Client: The target is a type II toxin-antitoxin system VapC family toxin from Phyllobacteriaceae: MKGFLVDTSVLSQIAPGRVSDAAAQWFRDNDGSLYLPVVALSEIRQGVARLERMGASRKAETLSLWFEETMAAFSDFLVPISARIALEAGALSDRANAIGKNPGYADILIAATALVSEMPVATRNLRHFKPLGIACLDPLSNVS

The starting nanobody, numbered sequentially along its chain, is: EVQLVESGGGLVQAGGSLRLSCVASGIIIEDNSIAWYRQPPGNERDWVATIVGGYTNYADSVKGRFTVSRDNAKNTLYLQMNSLEPEDTATYYCWDGESNIWGQGTLVTVSS

Predicted complex (target, then binder):
């Protein structure tokens, strides 16, 4: 198996503030097999910008430094949006609309990245990806 | 505990058909993200197909030839494989994304 495409909801579980021990362990167990869609970078940068706008400058600086370290650590594991991914995103968006769903476009791009890369999505938000028919996993959920 | 048991593998001639089953326990397959993977001899596991929420996706290499379906009453996932080619030779695995549990696999051999 090539690995997992990690979305922002899982990546944030090892961000400054409250680091999840379970998430940290999962990242260690899968070292070398975790990929980031470039859309996740946009979502994290939006989070930093929001903290700055809200006046939480110390938190914004801390998150920004962590983000820079994370980009460096994943530099060989970033998955850009190719033309094929963009075309697949258009098709996935229409398929979701046809069943009455309107997922956010970031999730559409992550799902399309996962399809083209043939990797499951590691996400805390399974309900965002299941309607798109994407193989997905919540690494922090219990087996029931 | 989650268990996935594949069956239905075997030897088949090129152009033939085969239907694989994955019987699940400890989960409800209707609610989960369930996928078929395959591992060709000497290679890594490759994604084949996913079914979740009534929605399916297929790898390019199998589109139009393979169909994933499920029987919710039997908690069983199926993979119908038509127009088989020698390149489809692999051990086929069922995977539950939410538990990250794999079945033990079922071998499909497609002879030329």
């Amino acid at each position: 198996m090539k690995g997992f495409l990690v979305d922002t909801s899982v990546l944030s579980q090892i961000a400054p503030g409250r680091v999840s021990d379970a998430a940290a362990q999962w990242f260690r167990d899968n070292d070398g097999s975790l990929y980031l869609p470039v859309v996740a970078l946009s979502e994290i940068r939006q989070g930093v910008a929001r903290l700055e706008r809200m006046g939480a400058s110390r938190k914004a600086e801390t998150l920004s430094l962590w983000f820079e370290e994370t980009m460096a650590a994943f530099s060989d594991f970033l998955v850009p949006i190719s033309a094929r991914i963009a075309l697949e995103a258009g098709a996935l968006s229409d398929r979701a609309n046809a069943i009455g769903k309107n997922p956010g476009y970031a999730d559409i791009l992550i799902a399309a990245t996962a399809l083209v890369s043939e990797m499951p999505v590691a996400t805390r938000n399974l309900r965002h990806f299941k309607p798109l028919g994407i193989a997905c996993l919540d690494p922090l959920s219990n087996v029931s | 505990e989650v268990q996935l048991v594949e069956s239905g593998g075997g030897l088949v001639q090129a152009g033939g058909s085969l239907r694989l089953s994955c019987v699940a326990s400890g989960i409800i397959i209707e609610d989960n993200s369930i996928a078929w993977y395959r591992q060709p001899p000497g290679n890594e596991r490759d994604w084949v197909a996913t079914i979740v929420g009534g929605y399916t996706n297929y790898a390019d290499s199998v589109k139009g030839r393979f169909t994933v379906s499920r029987d919710n009453a039997k908690n069983t996932l199926y993979l119908q494989m038509n127009s088989l080619e020698p390149e489809d030779t692999a051990t086929y695995y069922c995977w539950d994304g939410e538990s990250n549990i794999w079945g033990q696999g079922t071998l499909v051999t497609v002879s030329s």

Consultant: Every structure and effect described here comes from computer modelling of the interface, not from measurement.

Client: What does the first round do, changing the nanobody's tyrosine 55 to proline and threonine 56 to isoleucine?

Consultant: This CDR2 pair is predicted to strengthen binding and becomes the parent sequence. Pro55 keeps tyrosine's contacts with target Arg95 and Leu132 but drops Pro131, while Ile56 loses a backbone hydrogen bond to Arg95. Framework Trp95 gains the target's Met1, but the contacts don't clearly explain the improvement.

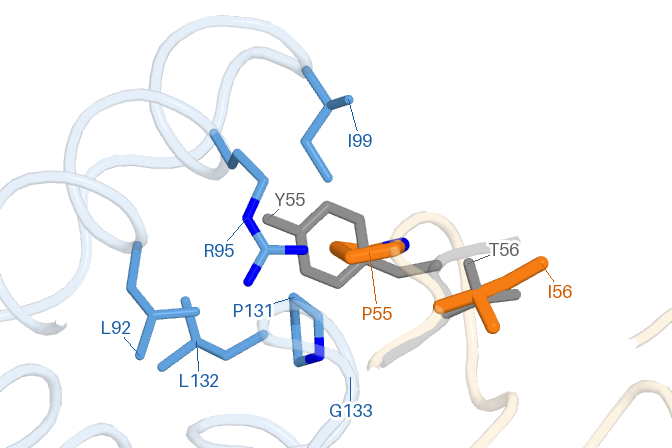
Tyrosine 55 to proline and threonine 56 to isoleucine near target Arg95 and Leu132, with old side chains gray, new ones orange and target residues blue. These views use one predicted model apiece and draw its polar contacts as dashes; the discussion ignores those that don't recur across predictions.

Client: And glycine 97 to aspartate, in CDR3?

Consultant: The predicted effect is strongly negative. Glycine grazes target Cys136 and Leu137, and the variant has no reliable placement. There may be little room for a side chain.

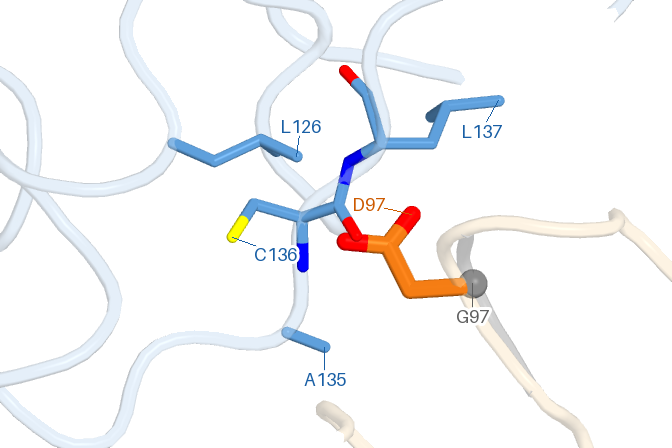
Glycine 97 to aspartate, overlaid on the parent pose near target Cys136 and Leu137.

Client: What about aspartate 31 to phenylalanine with glycine 53 to serine?

Consultant: Affinity is expected to fall sharply. Asp31 in CDR1 makes a backbone hydrogen bond to target Lys130, while Gly53 in CDR2 has no consistent partner. The variant's position is uncertain, and either replacement could be responsible.

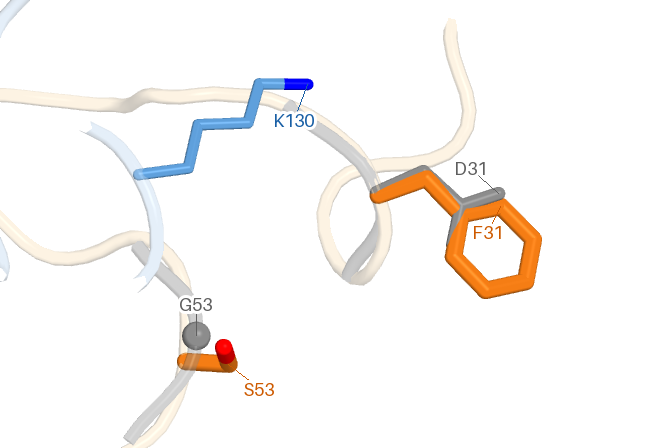
Aspartate 31 to phenylalanine and glycine 53 to serine, overlaid on the parent pose with target Lys130.

Client: How does glutamate 98 to asparagine fare?

Consultant: It is predicted to weaken binding. Glu98 in CDR3 rests against target Leu126 and forms a salt bridge with Lys130. Asparagine is neutral and shorter, so it may lack the reach, though its placement is too uncertain to tell.

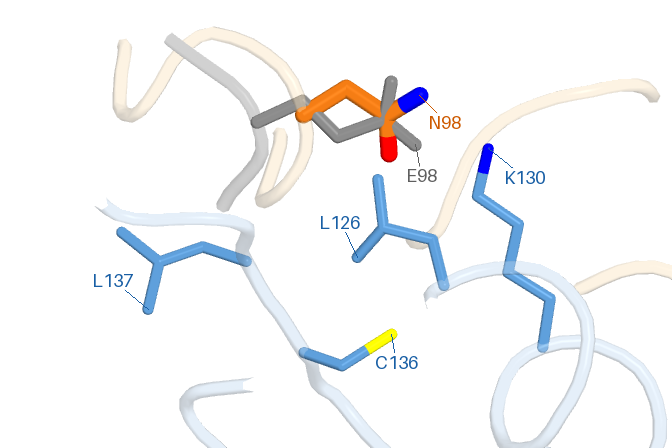
Glutamate 98 to asparagine near target Leu126 and Lys130.

Client: And proline 55 to alanine with glutamate 98 to glutamine?

Consultant: The predicted effect is positive, and this becomes the parent sequence. Ala55 gives up proline's packing and only brushes the target from Lys130 to Gly133. Gln98 trades the salt bridge and Leu126 for contact with target Leu137 and a hydrogen bond to Asp138's backbone. The salt bridge appears dispensable, but neither replacement can take sole credit.

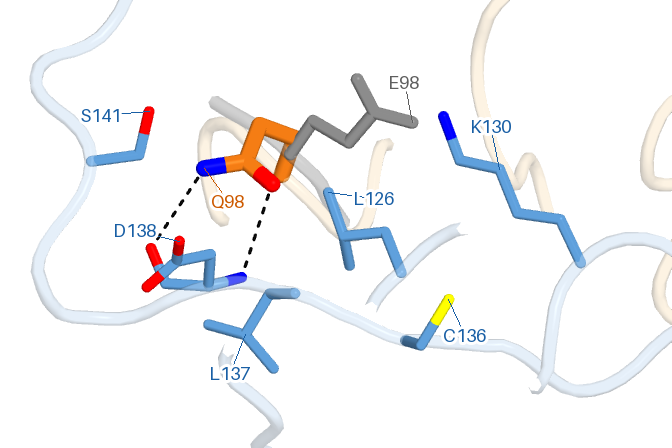
Glutamate 98 to glutamine near target Lys130, Leu137 and Asp138.

Client: What happens with serine 33 to lysine?

Consultant: Predicted binding weakens greatly. Ser33 in CDR1 sits against target Ala135 and hydrogen-bonds to Cys136's backbone. Lysine yields no dependable arrangement, perhaps because a long, charged side chain cannot fit so near the target's main chain.

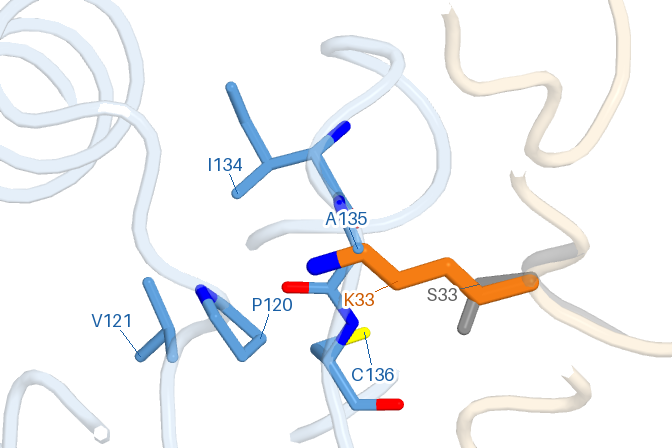
Serine 33 to lysine, overlaid on the parent pose near target Ala135 and Cys136.

Client: And alanine 55 to lysine?

Consultant: This is expected to reduce affinity severely. Alanine's light touch on the target loop region gives way to an unresolved complex. Lysine's size, or its charge near target Arg95 and Lys130, may be responsible.

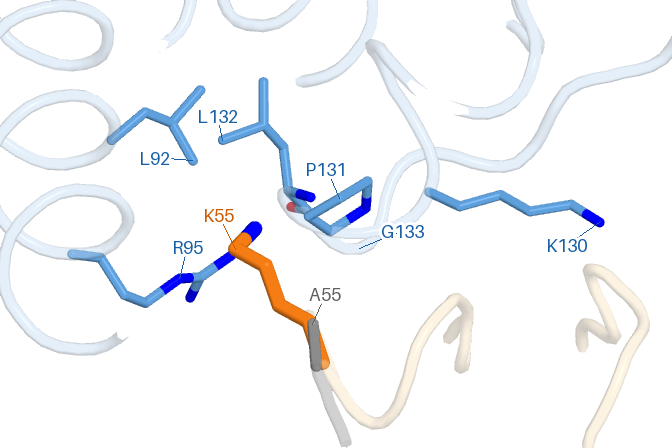
Alanine 55 to lysine, overlaid on the parent pose near target Arg95 and Lys130.

Client: What about threonine 50 to phenylalanine with valine 52 to isoleucine?

Consultant: The predicted effect is heavily negative. In CDR2, Thr50 meets target Ala135, and Val52 meets Lys130 and Gly133. Both replacements add bulk, so crowding is plausible, although the variant cannot be positioned reliably.

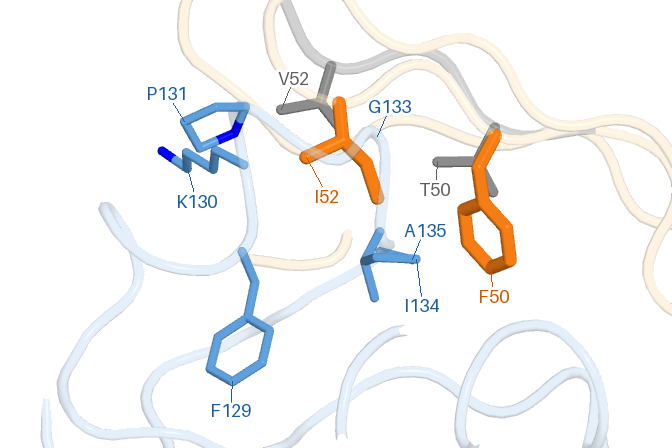
Threonine 50 to phenylalanine and valine 52 to isoleucine, overlaid on the parent pose near target Gly133 and Ala135.

Client: And serine 33 to threonine with alanine 55 to leucine?

Consultant: Together they are predicted to weaken binding greatly, leaving the docking uncertain. Threonine adds a methyl where serine bonds to target Cys136, and leucine enlarges the residue beside Leu132. Either could spoil the fit.

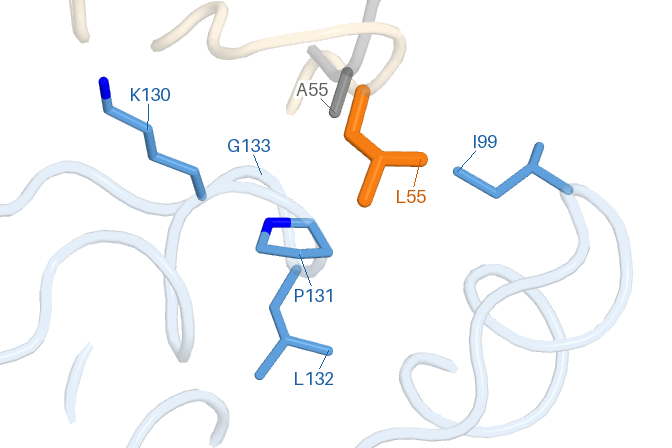
Alanine 55 to leucine near target Pro131 and Leu132.

Client: How about asparagine 100 to tyrosine?

Consultant: Expected affinity drops steeply. Asn100 in CDR3 only skims target Met1 and Phe4. A ring could in principle pack there, but no trustworthy complex emerges, and the contacts don't show why.

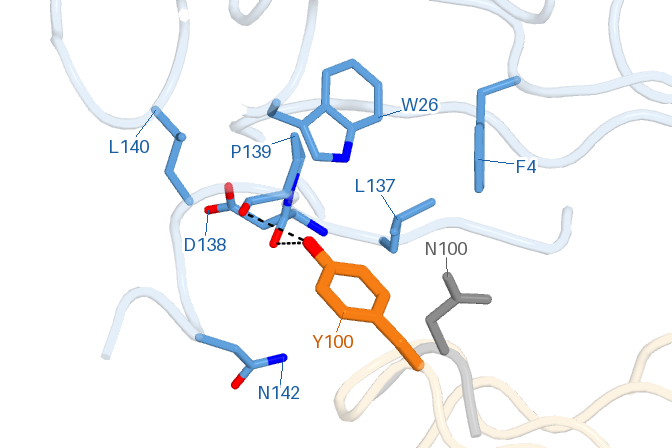
Asparagine 100 to tyrosine near target Phe4 and Leu137.

Client: And aspartate 31 to glutamate with alanine 59 to aspartate?

Consultant: The predicted effect is very negative, with no settled orientation. Glu31 lengthens the residue whose backbone bond reaches target Lys130. Ala59 in CDR2 grazes target Glu118, so aspartate might be repelled, though the pairing leaves that unproven.

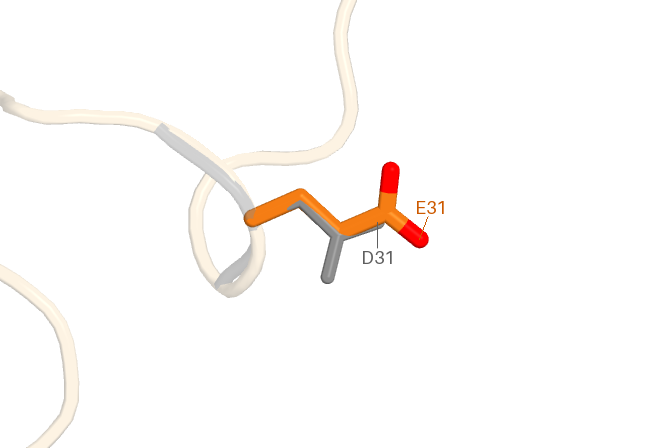
Aspartate 31 to glutamate, overlaid on the parent pose, with no target residue close enough to draw.

Client: What about glycine 97 to tyrosine with serine 99 to isoleucine?

Consultant: They are expected to reduce affinity greatly. Ser99 in CDR3 has no regular target contact, and the variant's placement is doubtful. Limited space at 97, beside target Cys136 and Leu137, would fit the aspartate result too.

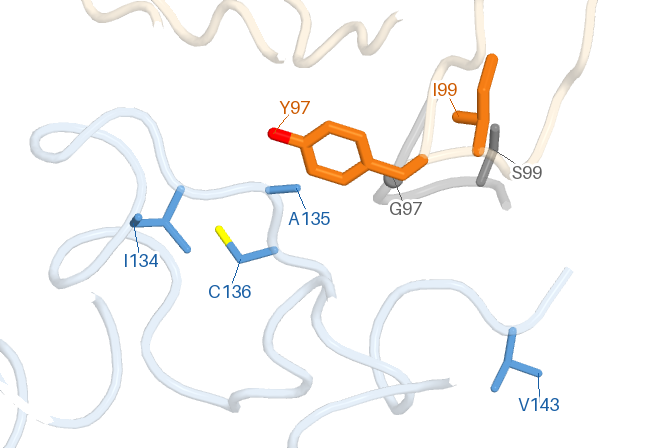
Glycine 97 to tyrosine and serine 99 to isoleucine near target Ala135 and Cys136.

Client: And alanine 55 to tyrosine, restoring the original residue?

Consultant: It is predicted to weaken binding sharply. Tyrosine lay against target Arg95, Pro131 and Leu132 in the starting design, yet now gives no credible arrangement. Its fit may depend on positions 56 and 98, which have since changed.

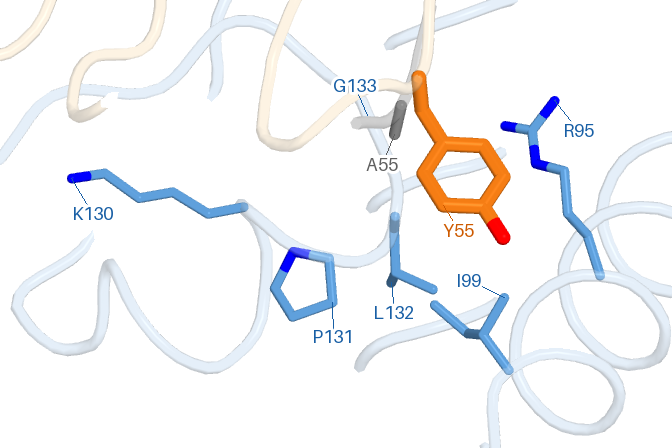
Alanine 55 to tyrosine near target Arg95, Pro131 and Leu132.

Client: What does glycine 97 to asparagine with glutamine 98 to arginine do?

Consultant: The predicted effect is strongly negative, and the new contacts are unclear. Asparagine again puts a side chain at 97, while arginine replaces the glutamine bonded to target Asp138 and brings positive charge near Lys130. Either might hurt.

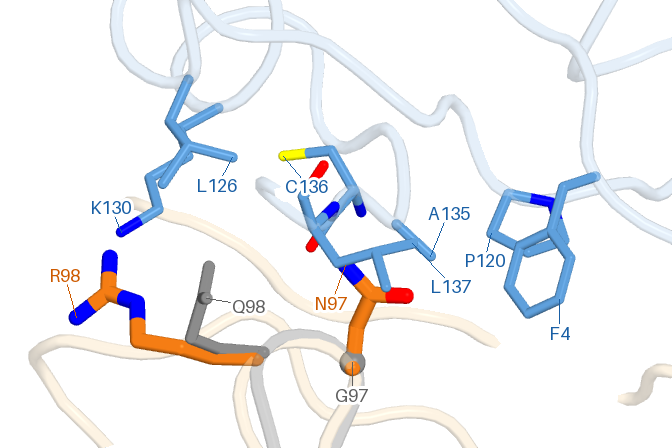
Glycine 97 to asparagine and glutamine 98 to arginine, overlaid on the parent pose near target Lys130 and Leu137.

Client: And asparagine 32 to leucine with serine 33 to threonine?

Consultant: Affinity is expected to fall greatly. Neither residue at CDR1 position 32 holds a steady contact. Thr33 still meets target Ala135 but loses the bond to Cys136, and Gln98 loses its bond to Asp138. Those losses may explain the decline.

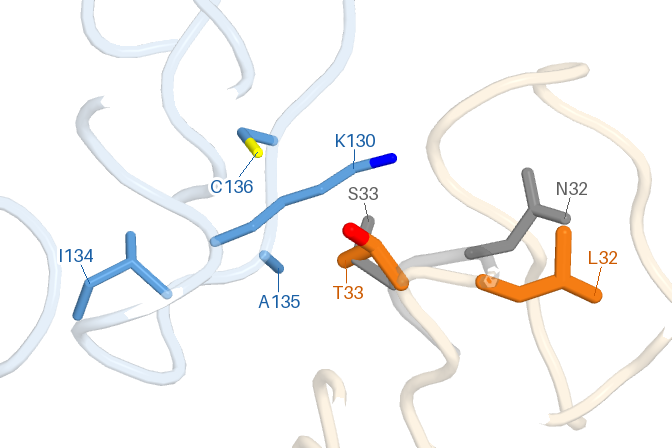
Asparagine 32 to leucine and serine 33 to threonine near target Ala135 and Cys136.

Client: How does alanine 55 to threonine fare?

Consultant: It is predicted to weaken binding. Threonine presses on target Gly133, which alanine only brushes, but the nanobody's Trp95 loses target Met1 and Gln98 loses its Asp138 bond. Even modest extra bulk may shift the whole interface.

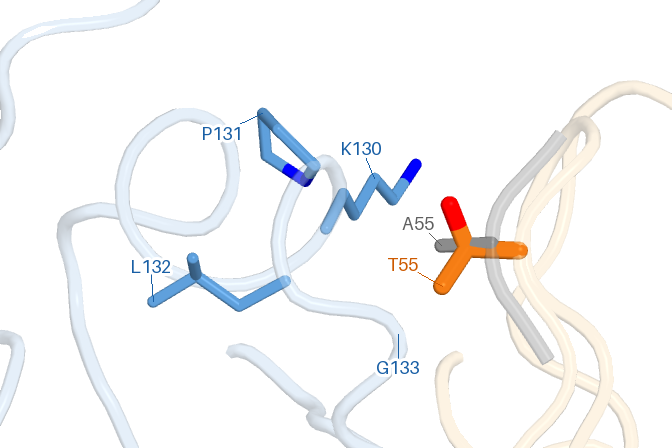
Alanine 55 to threonine near target Leu132 and Gly133.

Client: And valine 52 to glycine?

Consultant: This is expected to enhance affinity greatly and becomes the parent sequence. Valine leans on target Lys130 and Gly133, whereas glycine only skims them. Ser33 leaves target Ala135 and Cys136 to contact Lys130 and hydrogen-bond to Ile134's backbone. Thr50 gains Gly133, though Gln98 loses its Asp138 bond. Removing the side chain probably lets its neighbors settle closer.

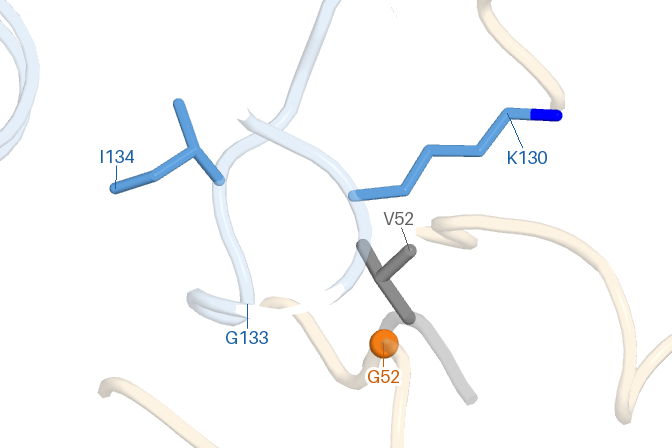
Valine 52 to glycine near target Lys130, Gly133 and Ile134.

Client: What about asparagine 32 to aspartate with glutamine 98 to aspartate?

Consultant: The predicted effect is severely negative. Both amides now hydrogen-bond to target Lys130, and Gln98 also rests on Leu126. Acids might seem to suit lysine, but no reliable complex results. Shortening residue 98 or placing two negative charges together could be the cause.

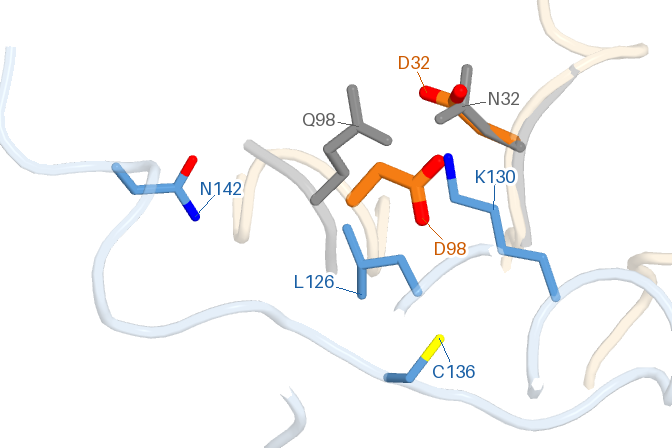
Asparagine 32 to aspartate and glutamine 98 to aspartate, overlaid on the parent pose near target Leu126 and Lys130.

Client: Which design is best overall?

Consultant: The one carrying Gly52, Ala55, Ile56 and Gln98, with a confidently modelled interface and far stronger predicted binding than the start: EVQLVESGGGLVQAGGSLRLSCVASGIIIEDNSIAWYRQPPGNERDWVATIGGGAINYADSVKGRFTVSRDNAKNTLYLQMNSLEPEDTATYYCWDGQSNIWGQGTLVTVSS

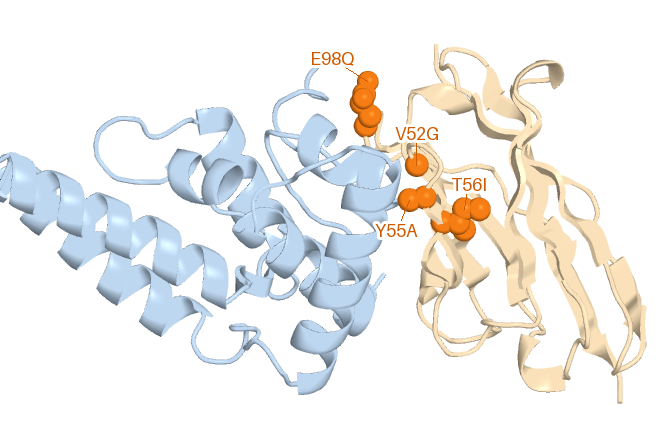
The final complex, target pale blue and nanobody pale orange, with side chains that differ from the start as orange spheres.

Client: So what does this target want from a binder?

Consultant: The predictions favor a close fit along the target's Lys130 to Leu137 stretch. On the nanobody, that means glycine at 52 and 97, alanine at 55, and compact Ser33 and Thr50. Ser33 and Asn57 hydrogen-bond to the target's backbone, Asn57 also reaches target Arg95, and the neutral amides Asn32 and Gln98 engage Lys130.

Other contacts go untested but contribute to the modelled interface. The nanobody's Trp95 covers target Pro120, Ala135 and Leu137. In the framework, Trp47 meets target Leu115 and Glu118, Tyr37 and Trp102 meet Met1, and Asp60 pairs with Arg84.

The predictions argue against enlarging 33 or 55, adding a side chain at 97, shortening 98, or introducing charge merely because an opposite charge is nearby.